The target is a hydrogenase maturation protease from an Acidobacteriota bacterium.

Target sequence: MRVLIVGYGNPLRGDDGVGPEAARRLAAELQDPEIEILTEVQLKPELAELMSRVEIAIFIDARADGEPGEVRIEEVVPREPAEQTFTHQFAPPMLLMTARILYSRIPRTFLVSIAGQNFELSEGLSAVVKAALPEVLRTVQSLSQTRTSTD

Starting minibinder: NNGEEEEAKRILVMIILKFVFTTKEAIGSAIEDAKKGRGKPISDEILDELEEFIEKALEYHENRENASVDELKEFLKRVIKFHAKVMRIIEQ

Backbone model:
Amino acid sequence: MRVLIVGYGNPLRGDDGVGPEAARRLAAELQDPEIEILTEVQLKPELAELMSRVEIAIFIDARADGEPGEVRIEEVVPREPAEQTFTHQFAPPMLLMTARILYSRIPRTFLVSIAGQNFELSEGLSAVVKAALPEVLRTVQSLSQTRTSTD
Amino acid sequence: NNGEEEEAKRILVMIILKFVFTTKEAIGSAIEDAKKGRGKPISDEILDELEEFIEKALEYHENRENASVDELKEFLKRVIKFHAKVMRIIEQ
């Protein structure tokens, strides 16, 4: 397995469901045994070991800031937790740090985020976020083909 | 390098604390769900195990210079396994 794709977020909170929905659509379109596609409500510490065994990791989630429907791509670097916070979400930088410190191997990692419009308790994506999904899918597919070091 | 080792210990302890308290929160939520008729109660054995992880994590936080990097890595792996066990129980 060469590529890990993780769509994460809460489908019951409006546009926070865009990550899981994007992952669902990618799973329907991609038939590649080298690509593992997961959906999560929130990221789990167990992912660190899996990340240490792939070449590329791609995380898909919603973003609360920016113009609704805007797609952003960031290459992720490992980061420690800055302080004890009451938020209990594991973010991709922390998982990447965990993978590095425990297993000494990390993939090239990308966060594809979509600015949401509505995060209220409701099912379904807003029209503007739903309209962004084709761009999200193309972006993730392009990133999954990224050449990594021949190290 | 003594500076690199101390930084690794600091980072390990911060990750350990985050994962232990995340597991504590998941257990707390499962207890509240069980009171509402959602899911099974959390066993006393799981609660005792959680307390041991919390106590050890706090000990490492206060006295990390007394632990090796390898010791902290092994403990973090145990915390991750405990989280996985807890999530499997909650999701039954």

All structures and binding effects here were predicted by computer, and none was measured in a lab.

Round 1 tried p.Glu25Lys/p.Lys73Arg on the starting design, the initial reference. Glu25, in the binder's first helix, rested against target His88, and Lys73, in its third helix, against target Leu102. Against the reference, predicted binding was about equivalent, so neither swap was kept. Lys25 hydrogen-bonded to the backbone of target Thr87, while Arg73 stayed on Leu102 and bonded to the backbone of target Ile101. Such bonds may add little where water can make them just as well.

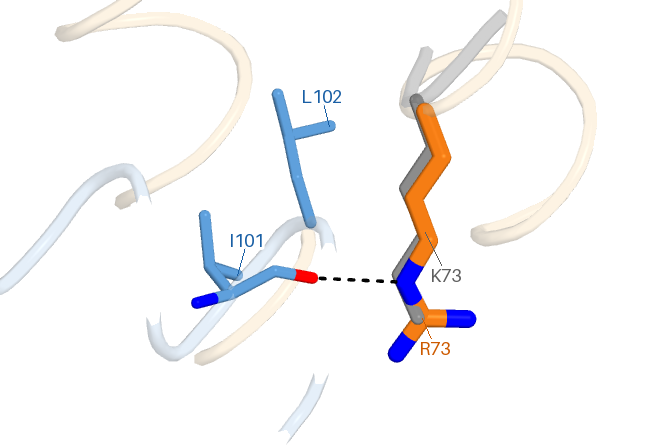
The p.Lys73Arg swap beside target Ile101 and Leu102, with the old side chain gray, the new one orange and target residues blue. These views use one predicted model apiece and draw its polar contacts as dashes; the text goes by what most predictions agree on, which may be fewer bonds.

Round 2 combined p.Leu12Tyr/p.Thr22Lys/p.Lys73Leu/p.Glu91Asp. Binder Leu12, Thr22 and Lys73 touched target Ile101, Phe90 and Leu102, respectively, and Glu91 formed a salt bridge with target Lys44. This binder was predicted to be a far weaker hit than the reference. It could not be placed reliably on the target, so there were no new contacts to read. Crowding by the tyrosine or a shortened reach to Lys44 might have contributed, but no swap could be singled out.

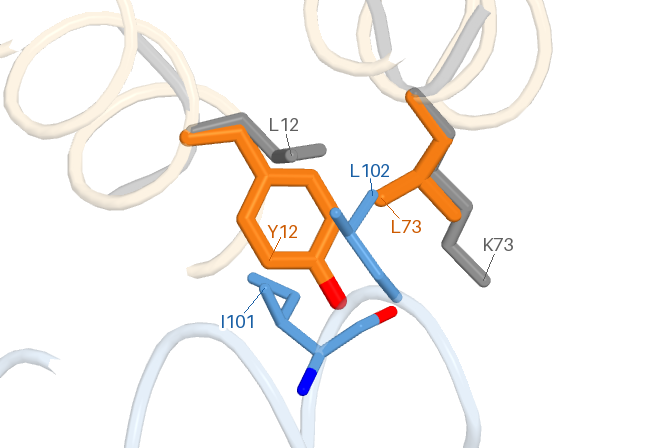
The p.Leu12Tyr/p.Lys73Leu swaps near target Ile101 and Leu102, with the variant laid onto the earlier design's pose.

Round 3 made p.Thr22Gly/p.Ala26Leu in the first helix, where Thr22 leaned on target Phe90 and Ala26 had no lasting contact. Under these swaps, the computed affinity moved upward, and the variant became the reference. Gly22 only grazed target His88 and Phe90, while Leu26 settled against His88. Removing one side chain and enlarging another a turn away may have suited the shape of this target loop, though their separate contributions were unknown.

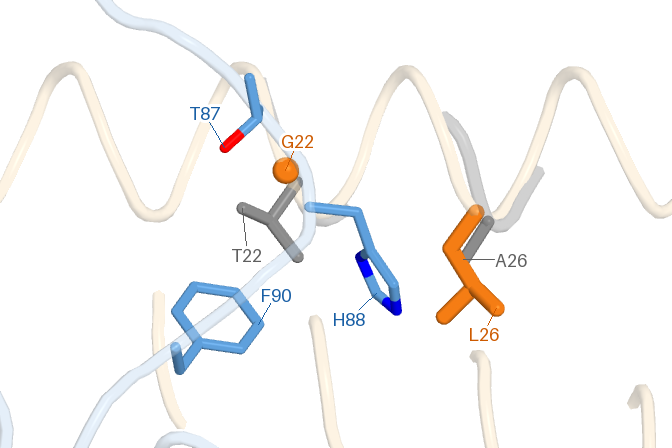
The p.Thr22Gly/p.Ala26Leu swaps with target Thr87, His88 and Phe90.

Round 4 brought p.Leu12Phe/p.Met14Ser/p.Gly22Pro/p.Ile80Leu. Binder Leu12 lay on target Ile101, Met14 on Pro81 and Glu83, and Ile80 on Pro45 and Glu46, while Gly22 brushed His88 and Phe90. The predicted consequence was greatly weakened binding. Phe12 kept Ile101, Ser14 kept only Pro81, Leu80 traded Glu46 for Leu102, and Pro22 had no steady partner. Proline lacks the backbone hydrogen that a helix needs, making it a plausible suspect, but any of the swaps could have shared the blame.

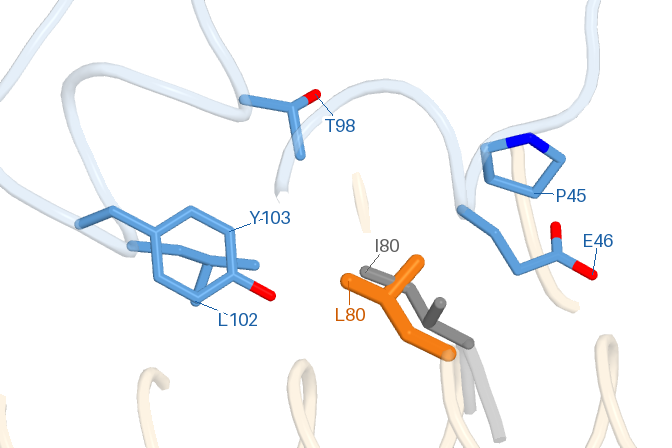
The p.Ile80Leu swap among target Pro45, Glu46, Thr98, Leu102 and Tyr103.

Round 5 paired p.Ile15Val/p.His83Arg. Binder Ile15 touched target Pro81, while His83, in the third helix, sat against target Lys44 and Pro45 and hydrogen-bonded to Glu46. The modelled effect on binding, judged against the reference, was a large reduction. Val15 touched Pro81 and Met94, but Arg83 retained only Pro45. A long, positive side chain may have fitted badly so near Lys44, although valine's smaller size and poorer helix-forming tendency could also have mattered.

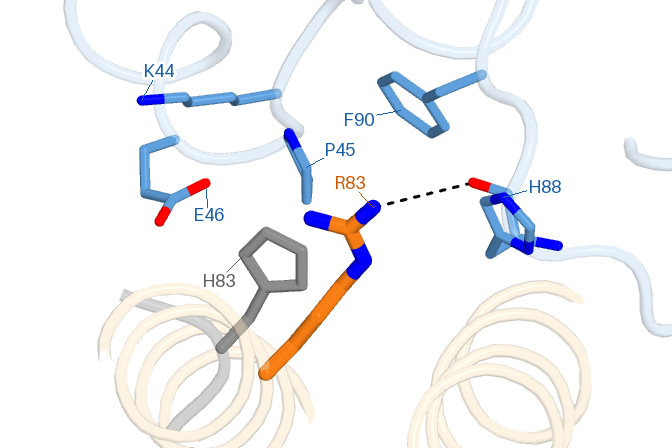
The p.His83Arg swap with target Lys44, Pro45, Glu46, His88 and Phe90.

Round 6 tested p.Phe19His alone. The binder's Phe19 nestled among target Pro45, Phe90, Met94 and Thr98. Compared with the reference, the variant's predicted binding was weaker. His19 reached the same residues except Met94, and binder Ile15 and Lys18 slipped off target Pro81. This largely nonpolar pocket probably suited a greasy ring better than a smaller one whose nitrogens need hydrogen-bond partners.

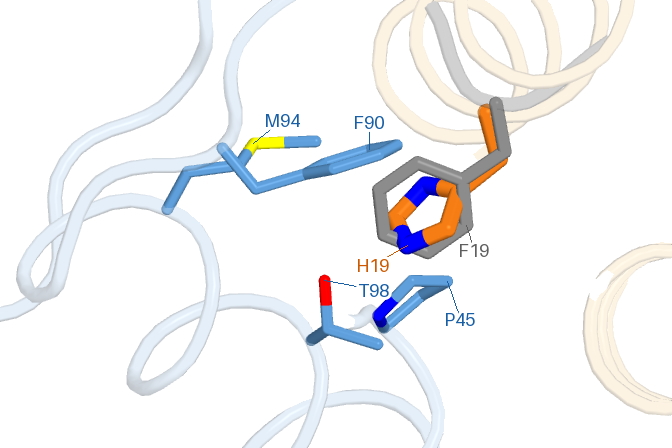
The p.Phe19His swap amid target Pro45, Phe90, Met94 and Thr98.

Round 7 changed the third helix with p.Leu76Lys/p.Met87Ala. Leu76 pressed on target Leu102, and Met87 only skimmed target Lys44 and Glu46. The resulting binder was a much weaker predicted hit than the reference, and no trustworthy arrangement of the complex emerged. Putting a charge into a leucine-to-leucine contact was a likely cost, though losing the methionine may have hurt too.

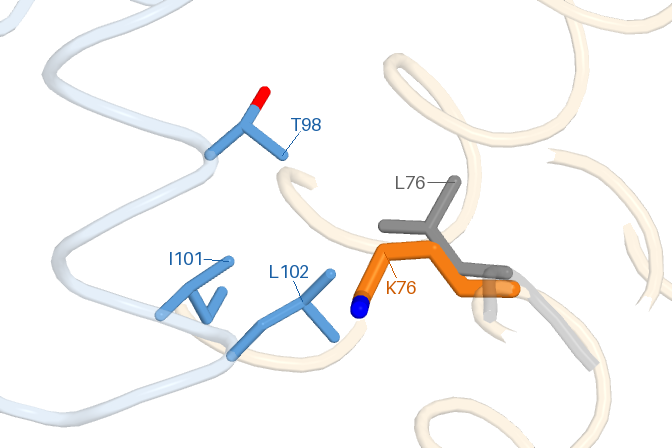
The p.Leu76Lys swap near target Thr98, Ile101 and Leu102, with the variant laid onto the earlier design's pose.

Round 8 introduced p.Ile80Arg/p.Glu91Arg. Binder Ile80 covered target Pro45 and Glu46, and Glu91 paired with target Lys44. With both arginines in place, the expected affinity fell sharply. Again the binding position was too uncertain to interpret. Arg80 would have put a bulky charge into a snug, mostly nonpolar spot, and Arg91 would have turned attraction to Lys44 into repulsion. Either could account for the drop.

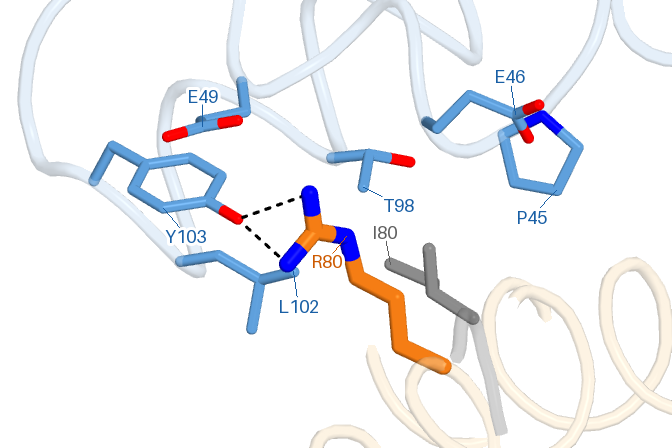
The p.Ile80Arg swap with target Pro45, Glu46, Glu49, Thr98, Leu102 and Tyr103.

Round 9 was the single swap p.Ala84Leu. Binder Ala84 sat against target Glu46 and made a backbone hydrogen bond with it. The consequence, as computed, was weakened binding. Leu84 still touched Glu46, but the hydrogen bond was gone. The larger side chain probably kept the glutamate from approaching the helix as closely.

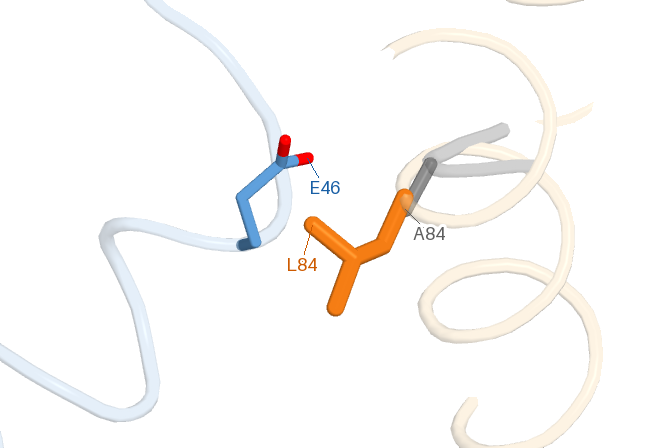
The p.Ala84Leu swap next to target Glu46.

Round 10 tried p.Lys18Ser in the first helix. Lys18 lay along target Pro81 and Met94 and hydrogen-bonded to the backbone of Thr87. Its replacement was predicted to improve binding, and this design became the reference. Ser18 gave up the hydrogen bond and touched target Pro81 and Gln89, while binder Ile11 picked up target Glu80 and binder His83 packed against Glu46. A short side chain may have let the surfaces settle together, without the cost of pinning down a flexible, charged lysine.

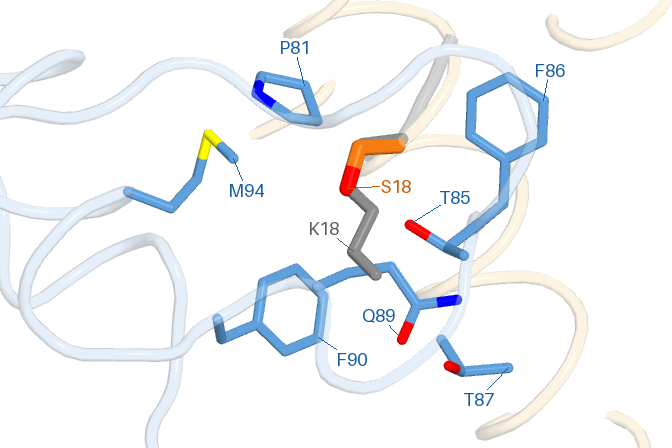
The p.Lys18Ser swap with surrounding target residues, including Pro81, Thr87, Gln89 and Met94.

Round 11 joined p.Glu25Arg/p.Ala84Tyr. Binder Glu25 now just brushed target Phe86, Thr87 and Gln89, and Ala84 still had its backbone bond to Glu46. Predicted binding came out weaker than the reference's. Arg25 bonded to the Thr87 backbone, much as lysine had, while Tyr84 touched Glu46 without the hydrogen bond. The echo of round 9 suggested that bulk at position 84 was the problem, though the arginine was not tested separately.

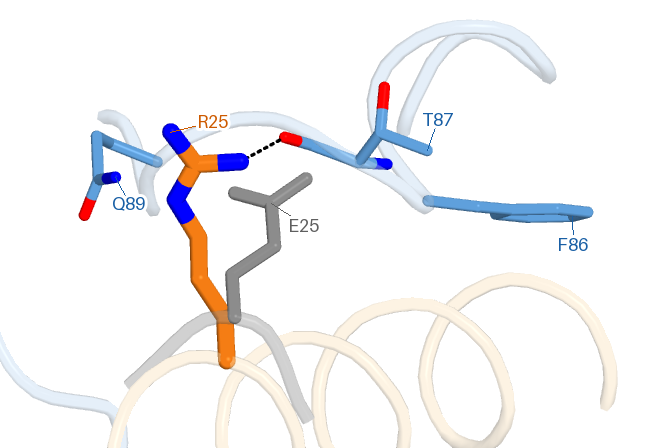
The p.Glu25Arg swap beside target Phe86, Thr87 and Gln89.

Round 12 tested p.Ile15Leu, at a binder position that in the current reference touched target Met97. The leucine version was predicted to be a comparable hit, and the reference stayed unchanged. Leu15 touched target Pro81 and Met94 instead. This nonpolar stretch seemed to accept either shape of an equally sized side chain.

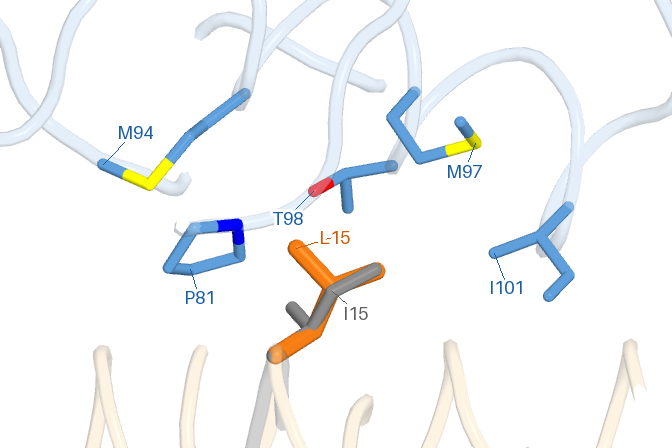
The p.Ile15Leu swap among target Pro81, Met94, Met97, Thr98 and Ile101.

Round 13 took p.Leu12Phe on its own, replacing the binder leucine that lay on target Ile101. Under this swap, the modelled affinity moved downward. Phe12 still touched Ile101, but binder Lys73 lost a hydrogen bond it had been making to that residue's backbone. The rigid ring may have been too bulky here, which would also fit the aromatic swaps at this position in rounds 2 and 4.

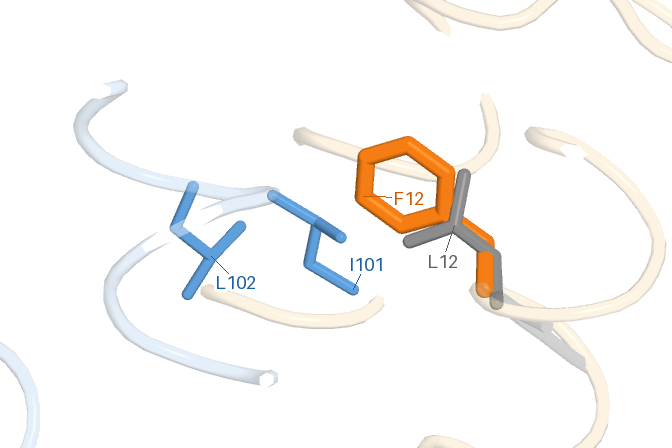
The p.Leu12Phe swap beside target Ile101 and Leu102.

Round 14 made p.Pro41Glu in a binder loop, where the proline had no regular contact with the target. The predicted result was essentially preserved binding, and the swap was not carried forward. Glu41 found no partner either, so the position was probably too remote to matter much.

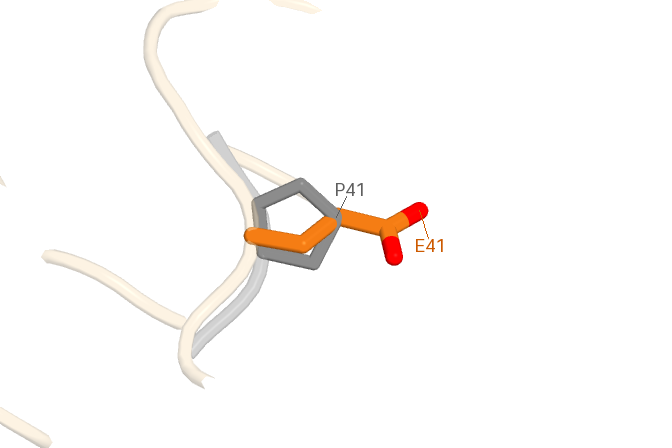
The p.Pro41Glu swap, with no target residue near enough to draw.

Round 15 applied p.Leu76Val/p.Ile80Ser. Binder Leu76 rested on target Leu102, and Ile80 on target Pro45 and Glu46. Judged against the reference, the computed effect was a reduction in binding. Val76 held on to Leu102, but Ser80 scarcely reached its neighbors. Binder Lys77 shifted from target Leu102 to Tyr103, and Ala84 lost its backbone bond to Glu46. Shrinking both side chains likely left this face of the helix underfilled.

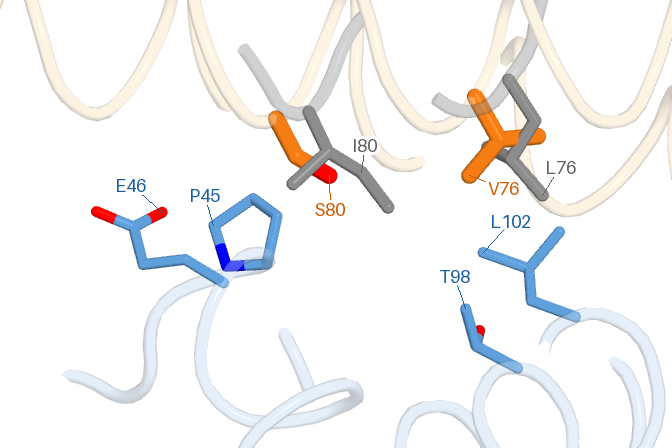
The p.Leu76Val/p.Ile80Ser swaps with target Pro45, Glu46, Thr98 and Leu102.

Round 16 combined p.Met14Ala/p.Ile15Leu/p.His83Asn/p.Ala84Gly. Binder Met14 touched target Pro81 and Glu83, and Ile15 touched Met97. His83 lay against target Lys44, Pro45, Glu46 and Phe90, and both it and Ala84 hydrogen-bonded to Glu46. Against the reference, predicted binding was stronger, and the whole set was kept. Ala14 and Leu15 touched Pro81, Asn83 touched Pro45, and Gly84 only grazed Glu46. Farther along, binder Met87 met target Gln42 and binder Arg88 formed a salt bridge with Glu46, although Glu91 came near the like-charged target Glu40.

Smaller residues may have let the third helix reseat, with Arg88 taking over as the partner of Glu46. If so, the room at position 84 mattered more than its old hydrogen bond. Only p.Ile15Leu had been tried alone, with little effect, so the gain could not be assigned to any one swap.

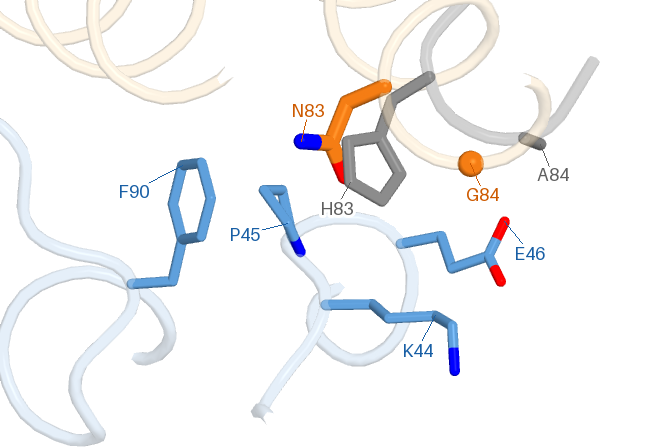
The p.His83Asn/p.Ala84Gly swaps with target Lys44, Pro45, Glu46 and Phe90.

That design was the best overall, with a confidently modelled interface and far better predicted binding than the start. It carried p.Met14Ala/p.Ile15Leu/p.Lys18Ser/p.Thr22Gly/p.Ala26Leu/p.His83Asn/p.Ala84Gly.

Final sequence: NNGEEEEAKRILVALILSFVFGTKELIGSAIEDAKKGRGKPISDEILDELEEFIEKALEYHENRENASVDELKEFLKRVIKFNGKVMRIIEQ

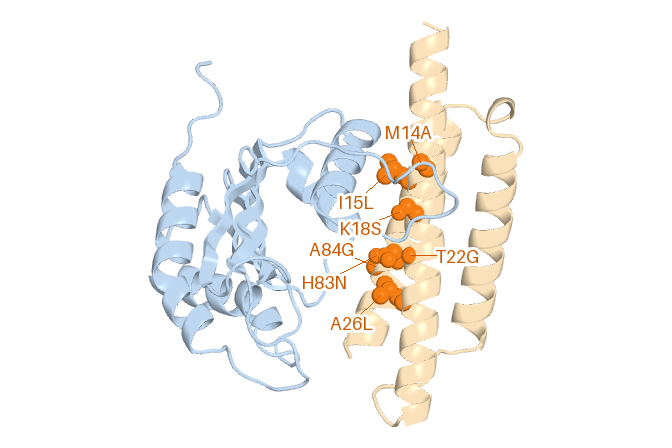
The whole final complex, with the target pale blue, the binder pale orange and side chains that differ from the start as orange spheres.

The predictions favored a well-filled nonpolar center on the binder's first and third helices. Phe19 suited the pocket of target Pro45, Phe90 and Thr98, and Leu12 suited target Ile101. Binder Ile11 lay on target Met97 and Ile101, Leu76 on Leu102, and Ile80 on Pro45 and Glu46, while position 15 accepted isoleucine or leucine. Around that center, they favored small side chains: serine at binder position 18 and, within combined swaps, small residues at 14, 22, 83 and 84, with Leu26 reaching target Phe90. At the edges, the final model paired binder Arg10, Arg88 and Glu91 with target Glu80, Glu46 and Lys44, respectively.

The clearest things to avoid, by these predictions, were an aromatic ring at binder position 12, histidine at 19 and bulk at 84. Evidence from combined swaps also argued against charged or smaller residues at 76 and 80, proline at 22, and arginine at 83 or 91. Extra hydrogen bonds to the target's backbone brought no evident gain, and fit appeared to count for more.